Designing a minibinder against a HicB family antitoxin

The starting design is a helical minibinder of 92 residues, modelled against a type II toxin-antitoxin system HicB family antitoxin from Chloroflexota.

Target sequence: MQATPRKLTCYIKKTQSNPETWEGFCVEIDVPAIGDSYEDVVSTLYEAVDNYINYVYERQPEDEQLLLYRPMSGSDALKLMIQERVLQHLPFSRLQIRKVFINAEKGLPAQLDPQYTQLCFVCRKYRDVGLFDLYQSSNTSYAWYDTACHLCKQAGKA

Starting binder sequence: SLLEKLDYAEAVDEAFKNQGGEVTLDEALVFKAILDNIDKKSAEARALAFAWIVMRIKDPEIARRVSAAKTSEEKKAILEEEVSRLIKEKEQ

Here is the predicted structure of the unmutated complex.
């Protein structure tokens, strides 16, 4: 069977709960994840997405488009988009949310292009991704950037 | 200041829960913060923000004026005027 690679839009968001938790969302495949850390929720989300995709391909490959199309509600997606694109950038915002993309055939984090910038959750400045540690699991398909930039880690703030 | 105490995540959650209700003071303050900081954002972020504010206000005349406006600056001005009015109304 030949499947077209599919890029999935995901969000990783820190909740305001106590104790600290993180939530993971996938827009195109409504499979939420929760974790005690950024790294935990990223791993959980990637595994949940992979498991669902494998389940679909295993059962009925010719119907994969119908089974893979299982998006979150438009209202929920809009809320995440507003939080990530708009509200996180406002003065005094405490939102910690990242948009990442997953390749449907193989889980990969957001673009690893060093020209990309992302928010450091500590200093809240947008930094080139080269200023973040890149972590990889024992499976090279799962990689993610640290939540704090090198400057904050070197200053002992992270 | 009121912005320092405002929880943006909570305000958005309440806005989506109360979509049938009137815009609250906290929501209007969030809208003002958005509009005051929107010129530094991409066209995509601006369009998303304007659409959400229009949708939440639920005033057909505001929606018509924003839709008819030709530039982002015109859309912003329309919304700034309405948000300022809402803030004054809700503070009293």
């Amino acid at each position: 069977m030949q499947a077209t690679p599919r890029k999935l839009t995901c969000y990783i968001k820190k909740t305001q709960s106590n104790p600290e938790t993180w939530e993971g969302f996938c827009v195109e495949i409504d499979v939420p994840a929760i974790g005690d850390s950024y790294e935990d929720v990223v791993s959980t989300l990637y595994e949940a997405v992979d498991n669902y995709i494998n389940y679909v391909y295993e059962r009925q490959p010719e119907d994969e488009q119908l089974l893979l199309y299982r998006p979150m509600s438009g209202s929920d997606a809009l809320k995440l988009m507003i939080q990530e694109r708009v509200l996180q950038h406002l003065p005094f915002s405490r939102l910690q949310i990242r948009k990442v993309f997953i390749n449907a055939e193989k889980g990969l984090p957001a673009q690893l292009d060093p020209q990309y910038t992302q928010l450091c959750f500590v200093c809240r400045k947008y930094r080139d991704v080269g200023l973040f540690d890149l972590y990889q699991s024992s499976n090279t398909s799962y990689a993610w950037y640290d939540t704090a930039c090198h400057l904050c880690k070197q200053a002992g703030k992270a | 200041s009121l912005l320092e105490k405002l929880d943006y995540a909570e305000a958005v959650d309440e806005a989506f829960k109360n979509q049938g209700g009137e815009v609250t003071l906290d929501e209007a303050l969030v809208f003002k913060a958005i509009l005051d900081n929107i010129d530094k954002k991409s066209a995509e972020a601006r369009a998303l923000a304007f659409a959400w504010i229009v949708m939440r206000i639920k005033d057909p005349e505001i929606a018509r004026r924003v839709s008819a406006a030709k530039t982002s600056e015109e859309k912003k001005a329309i919304l700034e005027e309405e948000v300022s009015r809402l803030i004054k109304e809700k503070e009293q």

The binder sits on a largely hydrophobic target helix, running from about Ser75 to His89, and on the loop that follows, Leu90 to Leu95. Binder helix 1 supplies Tyr8, Ala9, Val12 and Phe16, helix 2 supplies Ile34 and Asn37, and helix 3 supplies Leu48, Ala49, Trp52 and Met55. Salt bridges join binder Asp13 to target Lys79 and binder Glu44 to target Arg85.

Nothing here is measured: the structures are models, and every verdict on binding comes from a computed assessment of the interface. Each candidate makes one or two swaps in the working design, the best binder so far, and is compared with it.

The first candidate pairs Asp7→Asn with Leu48→Arg and gives a large predicted loss. Binder Asp7, in a loop, only grazes target Gln16, whereas Leu48 rests against target Met81, Ile82 and Arg85. The variant cannot be placed with confidence. Putting a positive charge among hydrophobic side chains and beside another arginine is the likelier cause, though the two swaps are not separated.

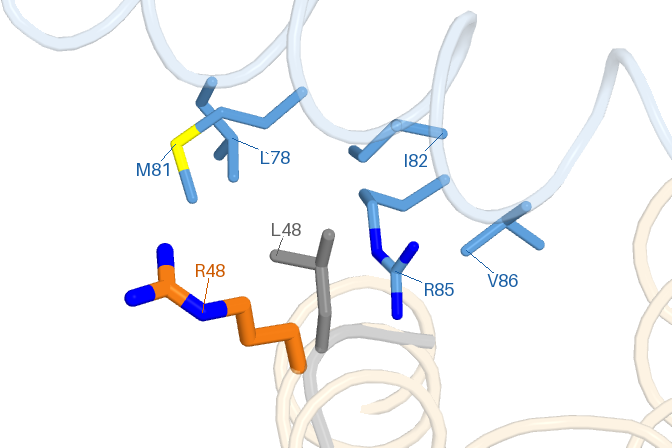
Leu48→Arg laid onto the earlier pose near target Met81, Ile82 and Arg85, with the old side chain gray, the new one orange and target residues blue. These views use one predicted model apiece and draw its polar contacts as dashes; a bond that most other predictions lack is treated as absent in the text.

Asn37→Val also brings a large predicted loss. The asparagine lies against target Leu90 and Pro91, but with valine the binder adopts a different pose, in which this position meets target Glu47. Valine branches close to the backbone and may sit awkwardly at this point in helix 2.

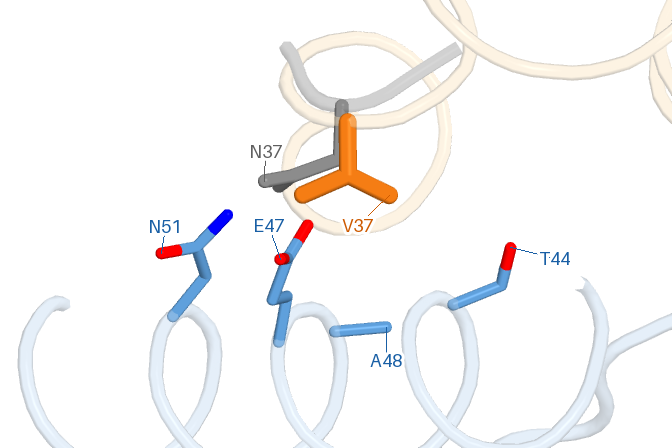
Asn37→Val near target Glu47 and Asn51, with the old binder laid onto the new pose.

With Ile38→Leu, predicted binding is essentially unchanged. Neither side chain at this helix 2 position keeps a steady contact with the target, so exchanging one hydrophobic isomer for another has little to act on. The working design keeps isoleucine.

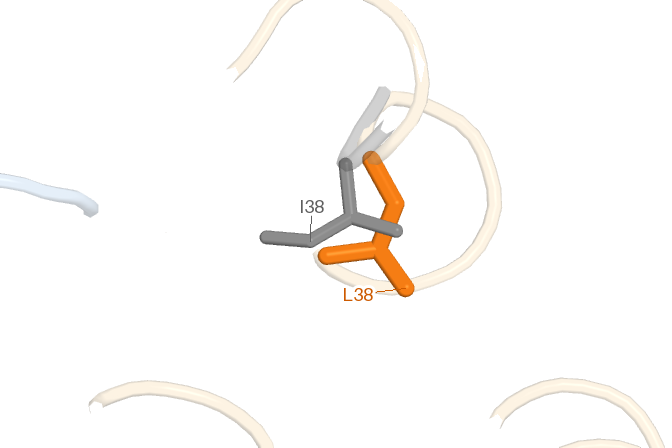
Ile38→Leu, with no target residue close enough to draw.

Ala49→Val produces a large predicted loss. The alanine on helix 3 packs against target Val86, and with valine no reliable pose emerges. An alanine at an interface can look like an invitation to add bulk, but this one probably marks a close approach with no room for two more methyl groups.

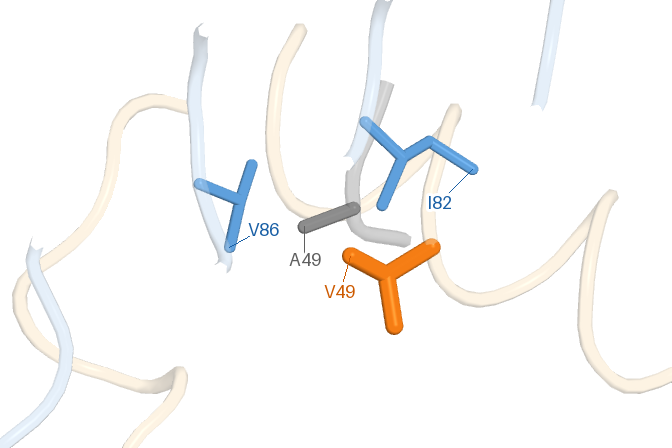
Ala49→Val beside target Ile82 and Val86.

For Leu48→Met, the predicted loss is again large. Leucine touches target Met81, Ile82 and Arg85, while methionine retains only Met81. Binder Ala49, Phe16 and Leu3 lose their respective contacts with target Val86, Leu78 and Phe92. Binder Trp52 picks up target Leu78, and binder Asp13 forms a salt bridge with target Lys13, without making up the difference. Hydrophobicity alone seems insufficient here; leucine's branched shape apparently helps seat the helix.

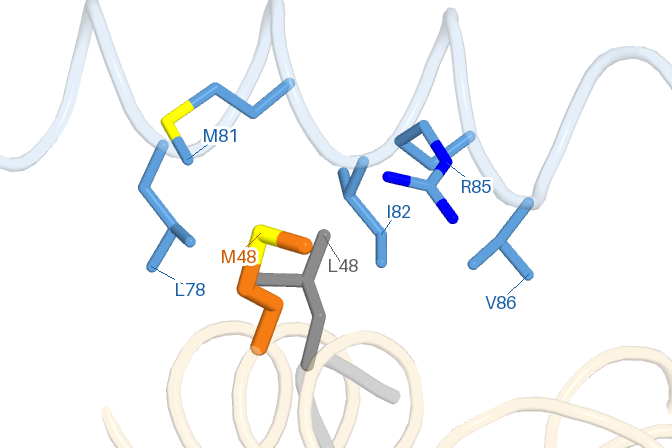
Leu48→Met among target Met81, Ile82, Arg85 and Val86.

Combining Tyr8→Glu with Phe16→Met leads to a large predicted loss. Binder Tyr8 packs against target Leu90 and Ser93 and hydrogen bonds to the backbone of Pro91, while binder Phe16 covers target Ser75, Leu78 and Lys79. With both rings gone from helix 1, the pose becomes uncertain. Either swap could be responsible, since each gives up a broad packing surface.

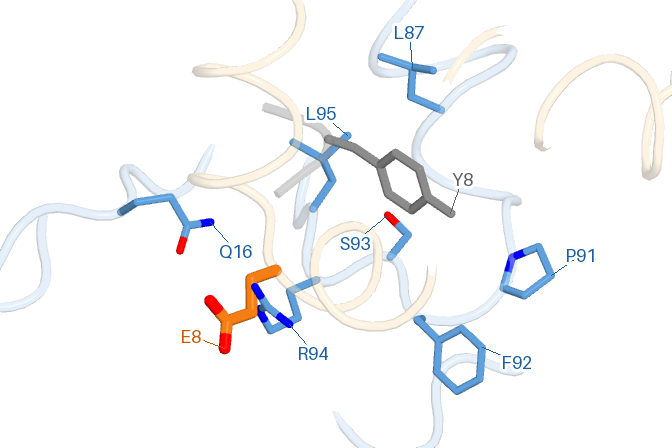
Tyr8→Glu laid onto the earlier pose, near target Leu87, Pro91 and Ser93.

Tyr8→Gly, on its own, causes a large predicted loss. Glycine has no side chain to cover the target loop or bond to its Pro91, and the binder finds no dependable placement. This isolates position 8 as important, although glycine's flexibility may also loosen the start of helix 1.

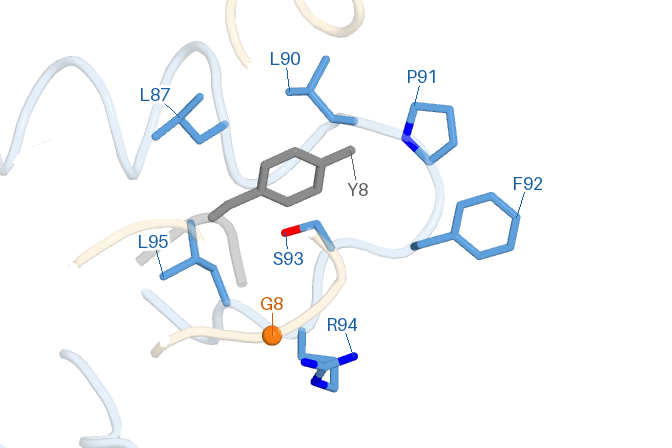
Tyr8→Gly laid onto the earlier pose, near target Leu90, Pro91 and Ser93.

Next come Val12→Trp and Leu48→Met, and the result is a large predicted loss. Binder Val12 lies against target Lys79 and Leu87, where tryptophan might be too bulky, and the variant has no convincing pose. However, the methionine swap is already costly alone, so this candidate says little about tryptophan.

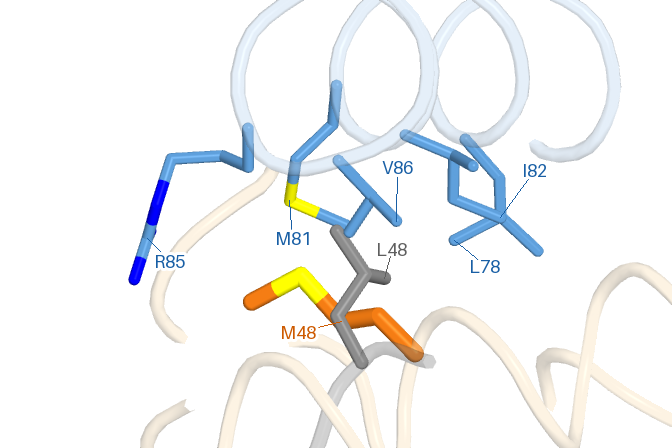
Leu48→Met in the double variant, near target Met81, Ile82 and Arg85.

Leu6→Ile with Asn37→Pro gives a predicted loss. Binder Leu6, in the opening loop, only brushes target Arg94, and isoleucine makes no lasting contact. The pose changes, taking position 37 away from target Leu90 and Pro91 and leaving it faintly touching Glu47 and Asn51. Proline lacks the backbone hydrogen that a helix uses for bonding, which makes it the more plausible cause, though it is not tested alone.

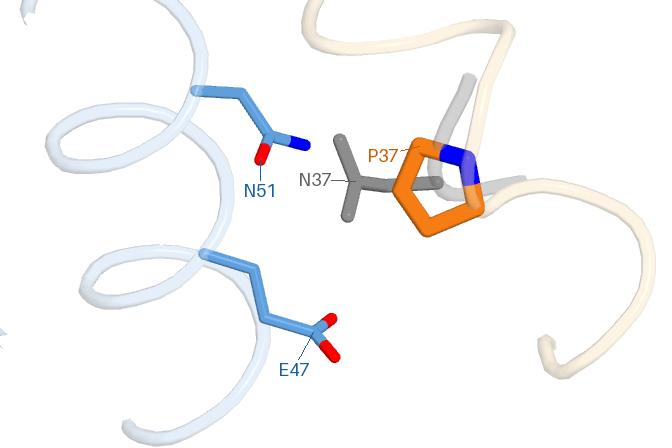
Asn37→Pro near target Glu47 and Asn51, with the old binder laid onto the new pose.

A large predicted loss follows Glu4→Val together with Ala49→Ile. Binder Glu4 lies against target Phe92 and Ala49 against target Val86, but the variant cannot be positioned reliably. Isoleucine is bigger still than the valine tried at 49, so crowding would explain both results. The effect of the swap at position 4 remains unknown.

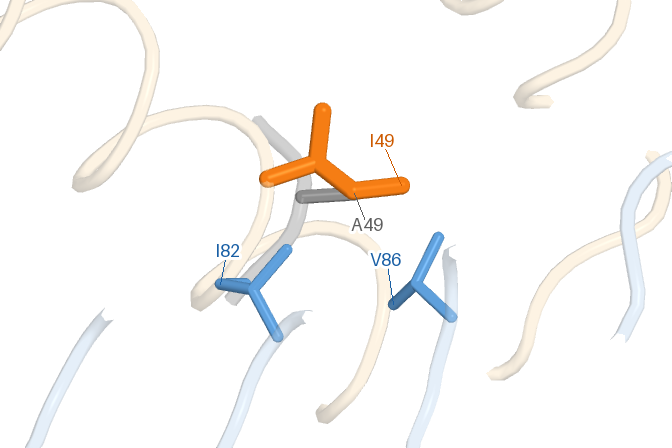
Ala49→Ile beside target Ile82 and Val86.

Asp7→Trp and Trp52→Arg together yield a large predicted loss. Binder Asp7 has only its glancing contact with target Gln16, while binder Trp52 packs against target Ile82. No trustworthy pose remains. Replacing a broad aromatic ring with a charged group on this hydrophobic surface is a reasonable explanation, but the new bulk at position 7 could contribute.

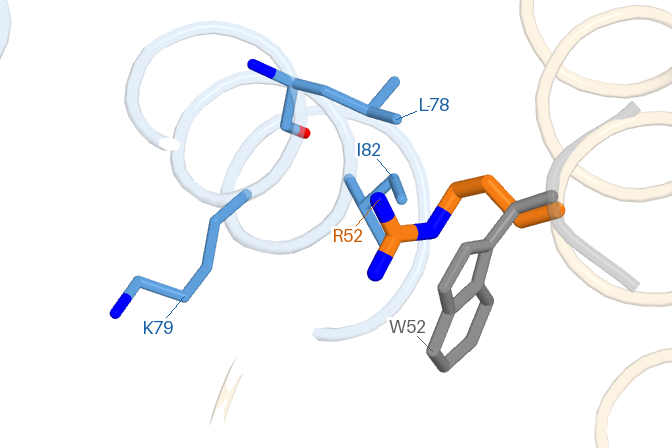
Trp52→Arg laid onto the earlier pose, near target Leu78, Lys79 and Ile82.

Gln19→Pro with Asn37→Tyr delivers a predicted gain, and both swaps enter the working design. Binder position 19, in a loop, has no steady target contact before or after. Tyr37 packs against target Pro91, though the asparagine's contact with Leu90 is gone and binder Met55 loses target Leu78. The contacts therefore do not explain the gain. Aromatic rings often pack well on proline, and a proline can stiffen a loop, but neither swap can be credited separately.

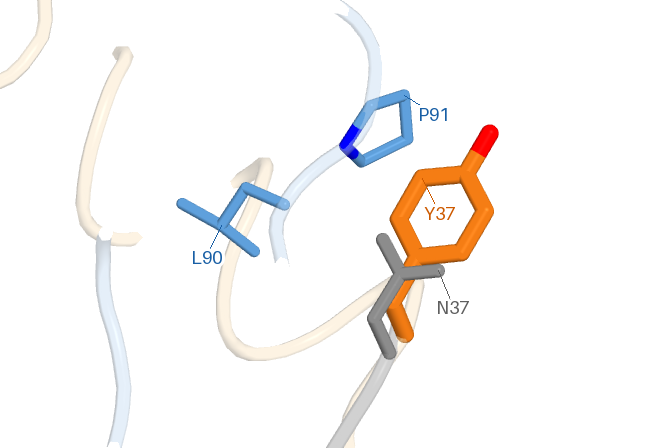
Asn37→Tyr beside target Leu90 and Pro91.

Lys41→Leu brings a predicted gain and is also carried forward. The lysine, in the loop between helices 2 and 3, hydrogen bonds to the backbone of target His89. Leucine gives up that bond and only lightly touches target Val86 and His89. Elsewhere, binder Tyr8 adds a contact with target Leu87, Tyr37 reaches target Leu90, and Met55 recovers target Leu78. The benefit seems indirect: a nonpolar residue at this edge may let the surrounding interface settle more closely.

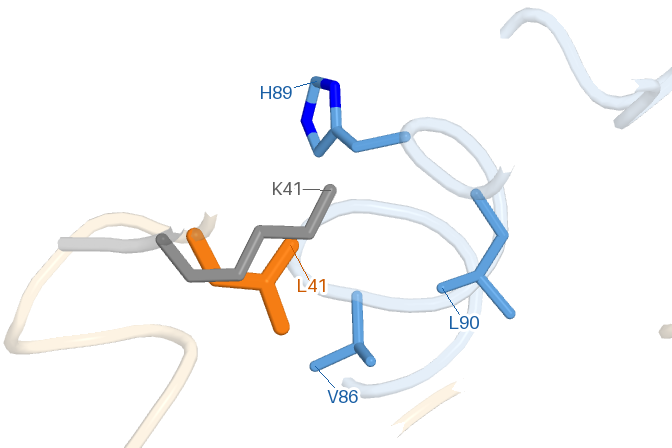
Lys41→Leu near target Val86, His89 and Leu90.

Lys5→Arg leaves predicted binding about level. The lysine, in the binder's opening loop, just skims target Arg94, and arginine holds no steady contact. The swap preserves the charge at a peripheral position, and it is not kept.

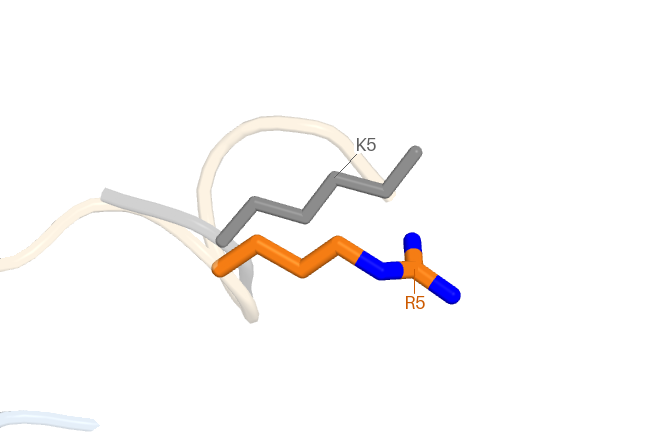
Lys5→Arg, with no target residue close enough to draw.

Lys5→Asn plus Tyr37→His makes no appreciable difference to predicted binding. Binder Asn5 stays clear of the target. His37 keeps the contact with target Pro91 but not Leu90, and binder Leu3 slips off target Phe92. A smaller ring appears acceptable at 37, at least in this pairing. The working design stays as it is.

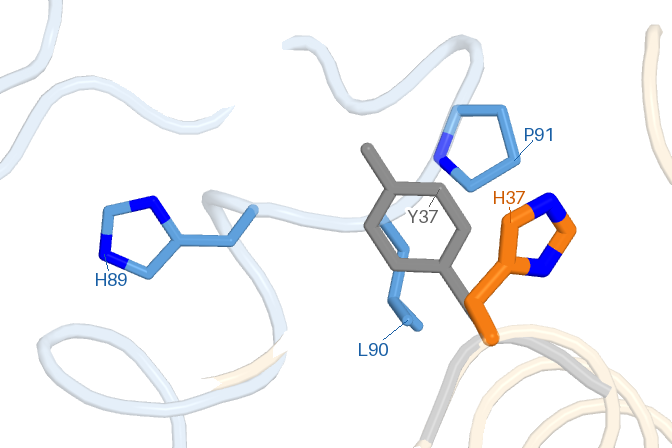
Tyr37→His near target His89, Leu90 and Pro91.

Tyr37→Glu is likewise neutral in the prediction, so tyrosine stays. Glutamate packs against target Leu90 and Pro91 as tyrosine does, presumably through the nonpolar part of its side chain. An aromatic ring is thus not required here, which is a further reason not to credit the earlier paired gain to the ring.

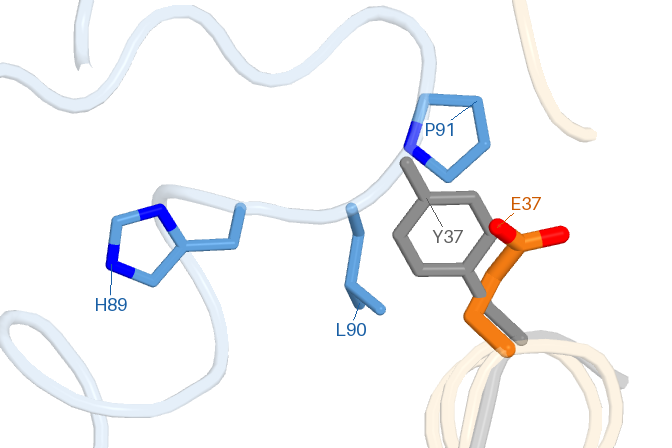
Tyr37→Glu near target His89, Leu90 and Pro91.

Tyr8→Met results in a predicted loss. Tyrosine now touches target Leu87, Leu90 and Ser93 and bonds to the Pro91 backbone; methionine keeps only Leu90. Binder Val12 gains target Leu87, but Leu3 loses target Phe92, Ala9 loses target Leu95, and Phe16 loses a backbone hydrogen bond to target Ser75. Taken with the glycine and glutamate variants, this suggests that the position needs tyrosine's combination of broad packing and a hydrogen bond donor.

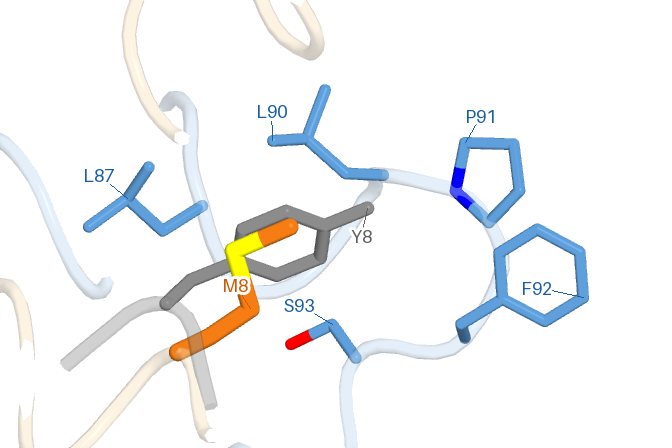
Tyr8→Met near target Leu87, Leu90, Pro91 and Ser93.

Tyr37→Phe with Ala45→Val incurs a large predicted loss. Binder Phe37 keeps target Leu90 and Pro91 and adds His89, while Val45, on helix 3, packs against target Arg85 just as alanine does. Binder Val12 gains target Leu87, and binder Phe16 trades its backbone hydrogen bond to target Ser75 for simple packing. These modest changes hardly account for the outcome. Since position 37 tolerates histidine and glutamate, suspicion falls on the bulkier, branched valine, but the swaps are not isolated.

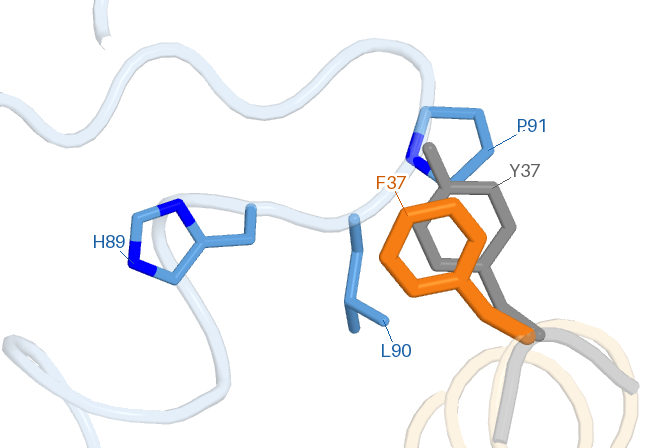
Tyr37→Phe near target His89, Leu90 and Pro91.

The best design overall carries Gln19→Pro, Asn37→Tyr and Lys41→Leu. Together they amount to a large predicted gain over the start, with a confidently modelled interface.

Final binder sequence: SLLEKLDYAEAVDEAFKNPGGEVTLDEALVFKAILDYIDKLSAEARALAFAWIVMRIKDPEIARRVSAAKTSEEKKAILEEEVSRLIKEKEQ

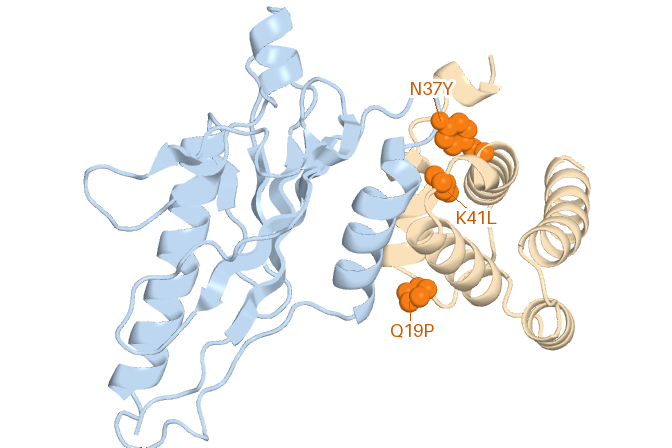
The final complex, with the target pale blue, the binder pale orange and the side chains that differ from the start as orange spheres.

Against this target, the predictions favor close hydrophobic packing along the helix and a tyrosine anchored on the following loop. Binder Tyr8 provides that anchor, covering target Leu87, Leu90 and Ser93 and bonding to the Pro91 backbone. Helix 3 is best served by leucine at 48, against target Met81, Ile82, Arg85 and Val86, with a small alanine at 49 and probably at 45.

Binder Phe16, Ile34, Trp52 and Met55 complete the hydrophobic face, although none is changed alone. Binder Asp7, Asp13 and Glu44 form modelled salt bridges with target Arg94, Lys79 and Arg85, respectively, so acidic side chains look suitable at the rim.

The predictions prefer leucine to lysine at binder position 41 and accept tyrosine, histidine or glutamate at 37 in a design carrying Pro19. They are indifferent to the swaps tried at 5 and 38. They disfavor replacing Tyr8 or Leu48, enlarging Ala49, placing valine or probably proline at 37, and, judging from paired swaps, introducing arginine into the hydrophobic face.